# Fitting a nanobody to a helix-turn-helix protein

The target is an HTH cro/C1-type domain-containing protein, named for its helix-turn-helix fold. The site combines helical surfaces with neighbouring loops, and the binder is a 125-residue nanobody.

Target sequence: MNNFTEVLDTITRLIDSKKVSNYRIQKDTGVSYGAISELRNGKRKIKNLTLDTAEKLYNYQKQIDKENE

Starting nanobody: EVQLVESGGGVVQPGGSLRLSCAASGFTFSSYNMYWYRQAAGIERELIAYIFSSGLAFYVDSVKGRFTISRDNSENTMYLQMNSLRAEDTGLYYCARPQDTKTTIAGILYANYHWGQGTLVTVSS

The two are predicted to dock like this:
Amino acid sequence: MNNFTEVLDTITRLIDSKKVSNYRIQKDTGVSYGAISELRNGKRKIKNLTLDTAEKLYNYQKQIDKENE
Amino acid sequence: EVQLVESGGGVVQPGGSLRLSCAASGFTFSSYNMYWYRQAAGIERELIAYIFSSGLAFYVDSVKGRFTISRDNSENTMYLQMNSLRAEDTGLYYCARPQDTKTTIAGILYANYHWGQGTLVTVSS
């Protein structure tokens, strides 16, 4: 239960950010442009992502975090 | 055939440590997120920790800071290091693999899994 708060919050930071385009996310993670677009416009909920997709987005935001530290 | 075999359980005193292993075969271990569950007598199995295929680990609050999940993809093995054990940690510990890679964040607690046979951990004076 509490385990997923960090995952959800981290992916939320990526989705809410204006610094990384849908195209760049697709290119760097393999997650489709359409899926990212639906997350960003609210048509898809982060909690309904497969764990595989969630892992890709989580790791991507964590890597961005490390690069900016 | 998917097989998961837990080992490393035993009897320890409160404050003690145990390391559990889960040997996996019959599937591409490195492609799957993996889970540790435990079950005390008379209680439903509870998720205690999980680890992404990448090695990133997550824990329920009751074990966070005391337990460490890890994996060695080259040996097809997942581990659970349990420190500062308490009486309430007593139970049968299972490793689990999801049936497929389609499990969602919202569905993790209700998904169907392949289960090992379990390894018994008893924490008592």

Numbering runs sequentially along each chain and follows no antibody scheme. At the start, the binder's CDR2 loop meets target Glu55, Tyr58 and the N-terminal stretch, while its CDR3 loop follows the target backbone from Lys47 to Leu51 and reaches Phe4.

All structures and effects of sequence changes here are computed, not measured. Each candidate changes the binder and is compared with the baseline, the best design so far.

## CDR3 and the contact at target Glu55

T101R replaces a threonine that grazes target Thr50 and Asp52. True or false: this change would favor binding.

Result: False; predicted binding is about the same, and the baseline stays. Arg101 forms a salt bridge with target Asp52, but that brings no clear benefit here.

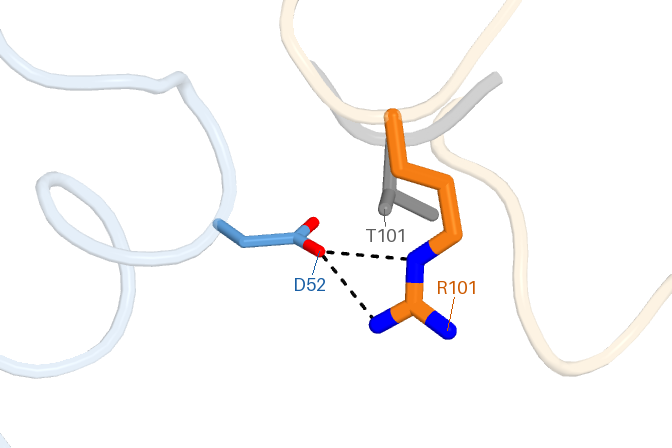
T101R near target Asp52, with the old side chain gray, the new one orange and the target blue. Throughout, dashed lines are the polar contacts of just the one model drawn; a bond that most other predictions lack is treated as absent in the text.

T104A trims a threonine that rests against target Asn48 and Leu49. Does it leave binding unchanged?

Result: No, predicted binding goes down. The candidate has no reliable pose to inspect, but alanine may be too small to preserve the packing.

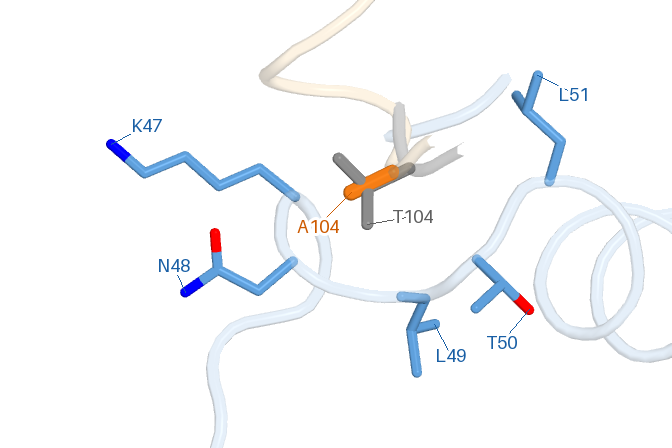
T104A beside the target stretch from Lys47 to Leu51.

F52H alters the CDR2 ring that lies against target Glu55. In which direction does it push binding?

Result: Downward, in the prediction. The binder's placement becomes uncertain. Histidine is smaller and more polar than phenylalanine, which may make it a poorer packing partner.

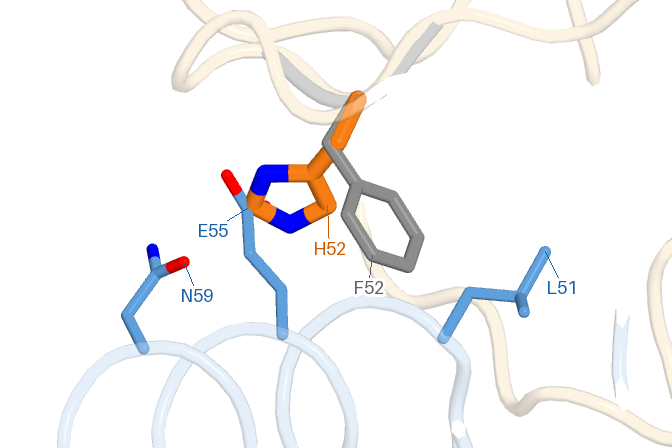
F52H laid onto the baseline pose, with target Leu51, Glu55 and Asn59.

T104Q puts a longer polar side chain where threonine meets target Asn48 and Leu49. True or false: this would favor binding.

Result: False; it is expected to disfavor binding, and no dependable pose emerges. Since alanine also falls short, threonine's compact, branched shape may be what fits. The starting design remains the baseline.

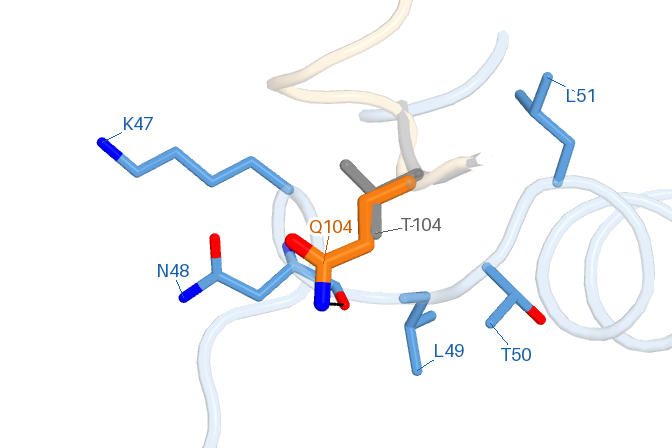
T104Q with target Asn48, Leu49 and their neighbours.

## CDR1 beside target Leu51

N33T replaces an asparagine in light contact with target Leu51, Asp52 and Glu55. Does it leave binding unchanged?

Result: No, predicted binding goes up, and N33T joins the baseline. Thr33 only brushes target Leu51, but binder Tyr50 gains a hydrogen bond to the backbone of target Asn3, and binder Leu109 meets target Met1. The benefit may be indirect, through better seating of nearby loops.

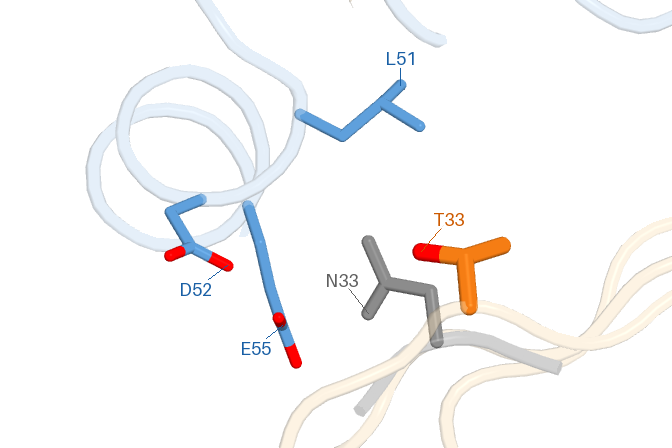
N33T with target Leu51, Asp52 and Glu55.

## The patches around target Tyr58 and Phe4

L56W enlarges a CDR2 side chain that sits on target Tyr58. In which direction does it push binding?

Result: Upward, as modelled, so L56W is carried forward. Trp56 spans target Tyr58 and Lys62, and binder Ser54 gains a hydrogen bond to target Asn59. The broad ring probably helps offset the losses: binder Leu109 leaves target Met1, and binder Ile105 gives up a backbone hydrogen bond with target Lys47.

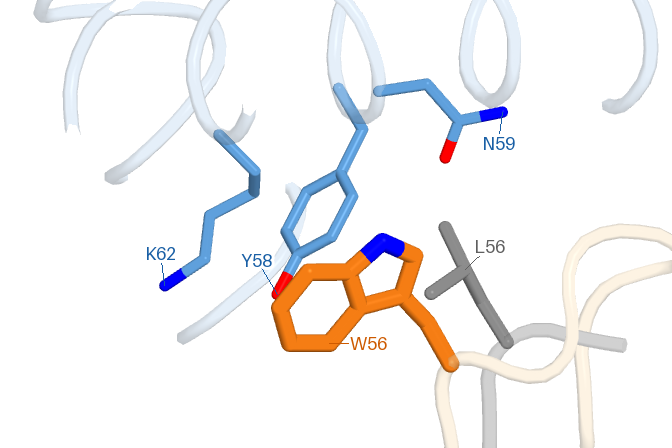
L56W with target Tyr58, Asn59 and Lys62.

F58M swaps a ring touching target Glu6, Val7 and Tyr58 for a flexible chain. True or false: this would favor binding.

Result: False; predicted binding falls sharply. Met58 touches the same residues, though binder Tyr50 loses its hydrogen bond to target Asn3. A rigid, flat ring likely fills this space better than methionine can.

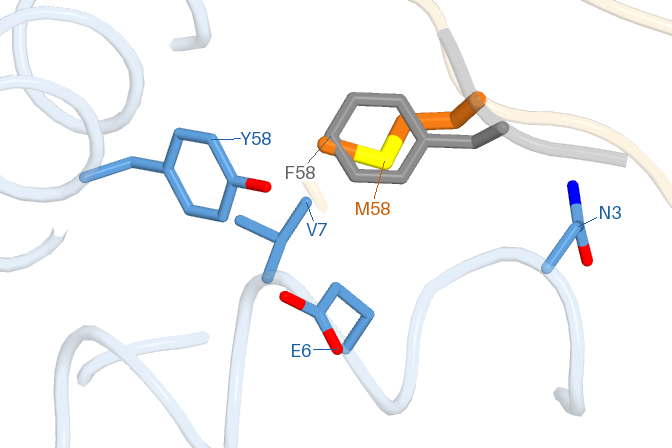
F58M among target Asn3, Glu6, Val7 and Tyr58.

I105D replaces a CDR3 isoleucine that nestles among target Phe4, Leu8, Lys47 and Ala54 and pairs backbones with Leu49. Does it leave binding unchanged?

Result: No, computed binding drops steeply, and the binder cannot be placed with confidence. Burying a charge in this largely hydrophobic pocket probably costs too much, because aspartate must shed its water to enter.

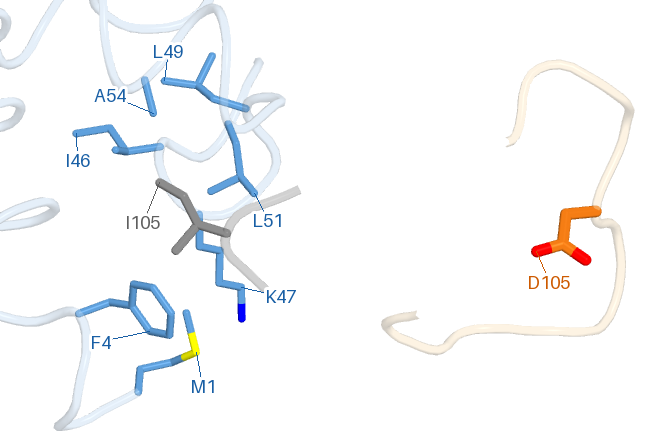
I105D laid onto the baseline pose, with target residues including Phe4, Lys47, Leu49 and Ala54.

W56S puts a small polar residue where tryptophan covers target Tyr58 and Lys62. Which way does it push binding?

Result: Downward, by prediction. Ser56 just grazes target Asn59, and binder Ser54 loses its hydrogen bond to that residue. A new bond from the backbone of binder Tyr59 to target Asn3 apparently cannot make up for the missing ring.

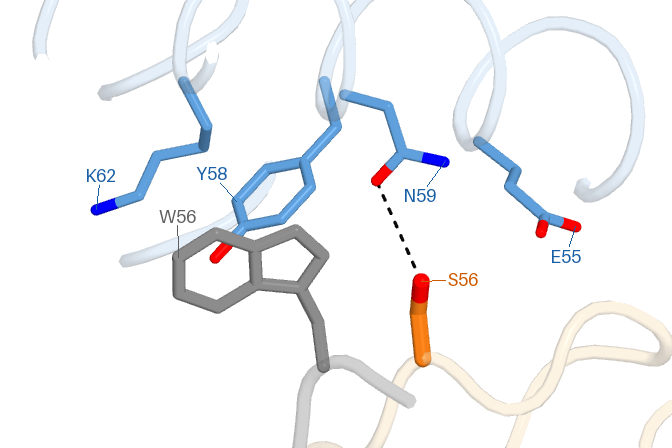
W56S with target Glu55, Tyr58, Asn59 and Lys62.

W56A cuts the same tryptophan, lying across target Tyr58 and Lys62, down to a methyl group. True or false: this would favor binding.

Result: False; modelled binding weakens, so Trp56 stays. Ala56 scarcely reaches target Tyr58, although binder Ile105 regains its backbone bond with target Lys47. Together, leucine, serine and alanine suggest that this position rewards a large packing surface.

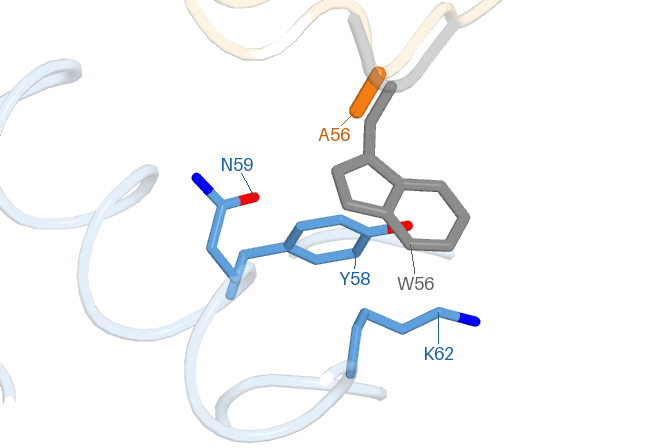
W56A with target Tyr58, Asn59 and Lys62.

## CDR3 near target Asp52 and Leu51

T101R returns on a baseline carrying N33T/L56W, where Thr101 has no lasting contact with the target. Does it leave binding unchanged?

Result: No, predicted binding goes up, and T101R is kept. Arg101 forms a salt bridge with target Asp52, and binder Ile105 picks up target Ile46. The same bridge gave no advantage earlier, so its value seems to depend on the surrounding interface.

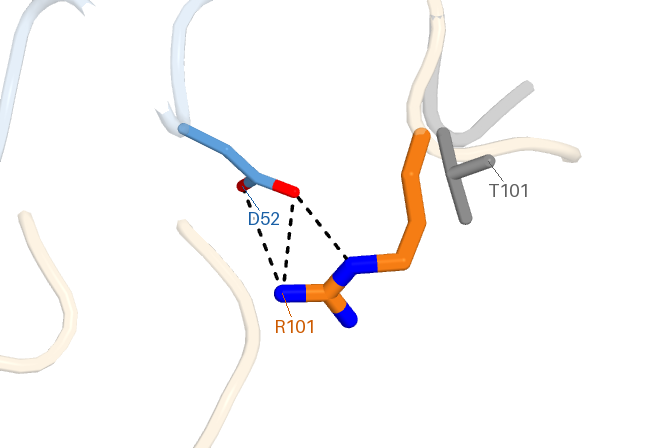
T101R with target Asp52.

P98L replaces a proline that makes no consistent target contact. In which direction does it push binding?

Result: Upward, as computed, and P98L enters the baseline. Leu98 only skims target Leu51. Binder Thr33 now packs against that leucine and binder Leu109 against target Phe4, while binder Thr103 and Ile105 lose packing with target Leu51 and Ile46, respectively. Removing proline's backbone constraint may let CDR3 settle more comfortably.

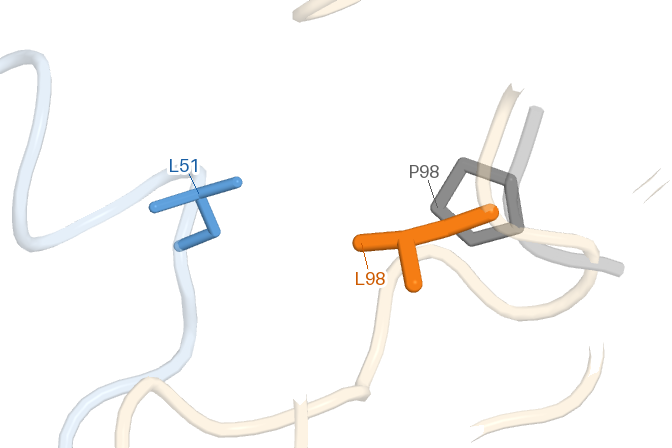
P98L beside target Leu51.

## CDR2 along the target helix

S54K replaces a serine that hydrogen-bonds to target Asn59 and, through its backbone, to Glu55. True or false: this would favor binding.

Result: False; predicted binding is essentially unaffected, and the baseline holds. Lys54 keeps the backbone bond, while binder Trp56 takes over the bond to target Asn59, which may even out the trade.

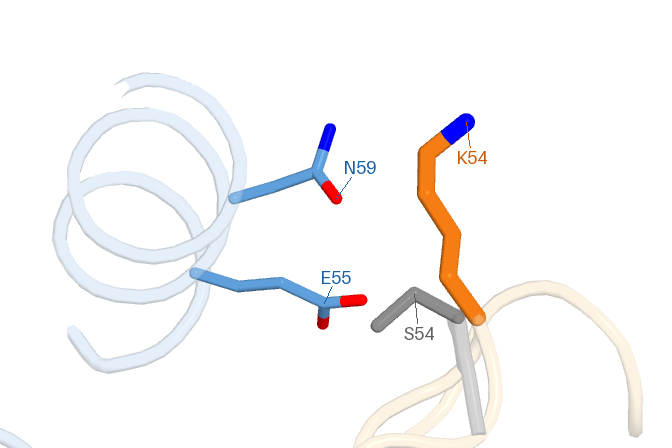
S54K with target Glu55 and Asn59.

F52L removes a ring that now touches target Val7, Glu55 and Tyr58. Does it leave binding unchanged?

Result: No, predicted binding is far weaker. The pose shifts, leaving Leu52 against target Leu51 and Glu55. Binder Tyr50 and Trp56 find new packing, but target Asn3 loses its hydrogen bond from Tyr50 and its contact with binder Leu47. The ring likely helps set the nanobody's orientation.

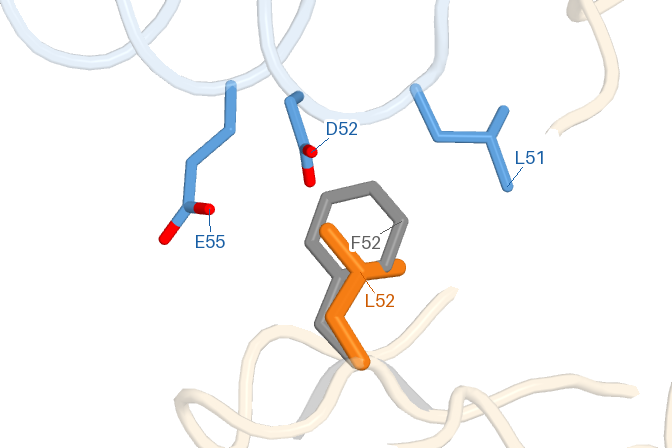
F52L with target Leu51, Asp52 and Glu55, the old binder laid onto the new pose.

## The rim of the interface

Y35T shrinks a CDR1 tyrosine that only brushes target Leu51. Which way does it push binding?

Result: Downward, in the model. Thr35 makes no stable target contact. Binder Ile105 gains target Ile46, but binder Thr33 leaves target Leu51, and framework Leu47 leaves target Asn3 and Phe4. The tyrosine may prop up neighbours that do the touching.

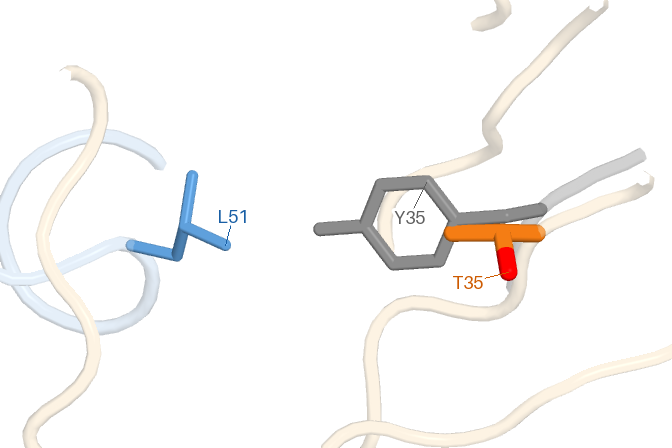
Y35T near target Leu51.

G107D adds a charge at a CDR3 glycine with no persistent target contact. True or false: this would favor binding.

Result: False; expected binding stays about level, and the change is not kept. Asp107 also stays clear of the target, which probably explains the tolerance.

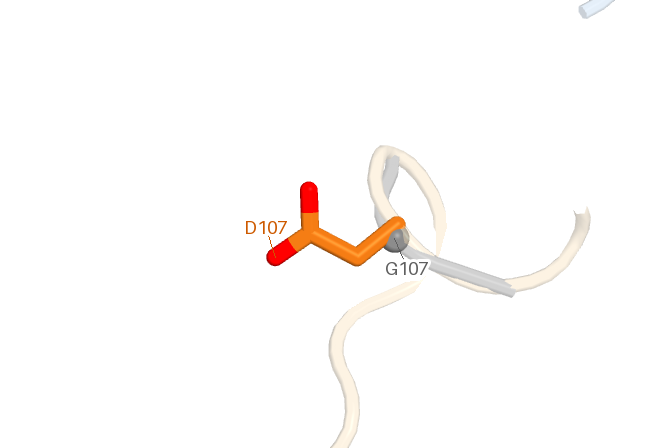
G107D, with no target residue close enough to draw.

## The surface around target Val7 and Leu8

F52P puts proline in place of the ring resting on target Val7, Glu55 and Tyr58. Does it leave binding unchanged?

Result: No, predicted binding falls a long way. Of those partners, Pro52 keeps only Glu55. Despite new packing by binder Phe58 and Thr103, binder Leu47 and Tyr50 lose their links to target Asn3. Like histidine and leucine, proline seems unable to stand in for a broad, nonpolar ring.

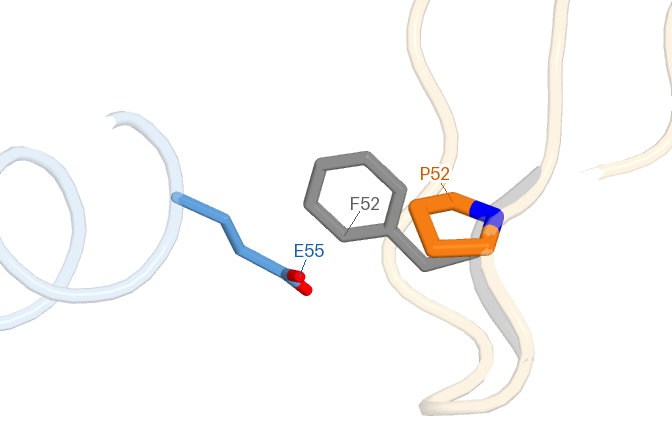
F52P with target Glu55, the old binder laid onto the new pose.

I105Y enlarges the isoleucine tucked among target Phe4, Leu8, Lys47 and Ala54, whose backbone pairs with Lys47 and Leu49. In which direction does it push binding?

Result: Strongly downward, by prediction. Tyr105 reaches target Val7 and Leu51 and hydrogen-bonds to the Phe4 backbone, but loses Ala54 and the backbone bond with Lys47. Binder Thr33 and Leu47 also lose packing. Tyrosine is probably too bulky to sit here without disturbing the fit.

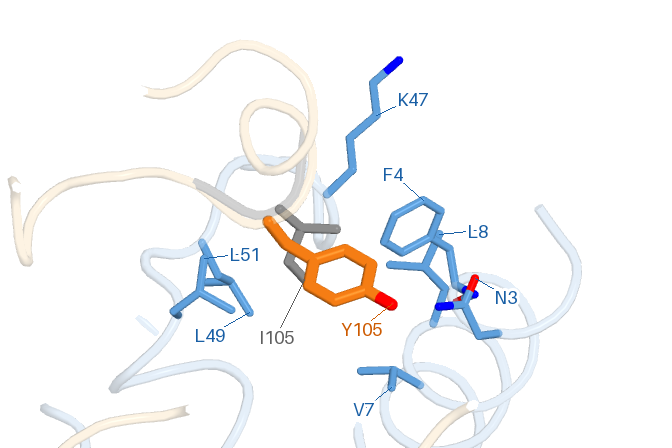
I105Y among target residues including Phe4, Val7, Leu8, Lys47 and Leu51.

## What this target wants from a binder

The best design is N33T/L56W/P98L/T101R, predicted to bind far better than the start, with a confidently modelled interface.

Final nanobody: EVQLVESGGGVVQPGGSLRLSCAASGFTFSSYTMYWYRQAAGIERELIAYIFSSGWAFYVDSVKGRFTISRDNSENTMYLQMNSLRAEDTGLYYCARLQDRKTTIAGILYANYHWGQGTLVTVSS

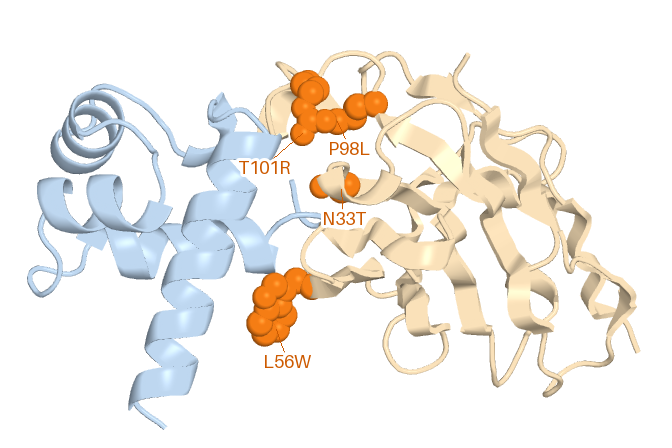
The final complex, with the target pale blue, the binder pale orange and side chains that differ from the start as orange spheres.

In CDR2, the predictions favor aromatic rings around target Tyr58: Phe52 and Phe58, which also cover target Val7, and Trp56, which extends to target Lys62. Binder Tyr50, Ser53 and Ser54 add hydrogen bonds to target Asn3, Glu55 and Asn59, though position 54 also accepts lysine.

In CDR3, they favor Thr104 against the target loop and a branched, hydrophobic Ile105 in the pocket by target Phe4 and Leu8. Binder residues 103, 105 and 106 pair backbones with the target. Arg101 opposite target Asp52 helps once N33T/L56W is present. Around these contacts, binder Thr33, Tyr35 and Leu98 are preferred, probably as supports, while position 107 tolerates aspartate.

The predictions argue against shrinking the CDR2 rings or Tyr35, putting alanine or glutamine at 104, and forcing charge or bulk into 105. A side chain that reaches more of the target can still fit it less well.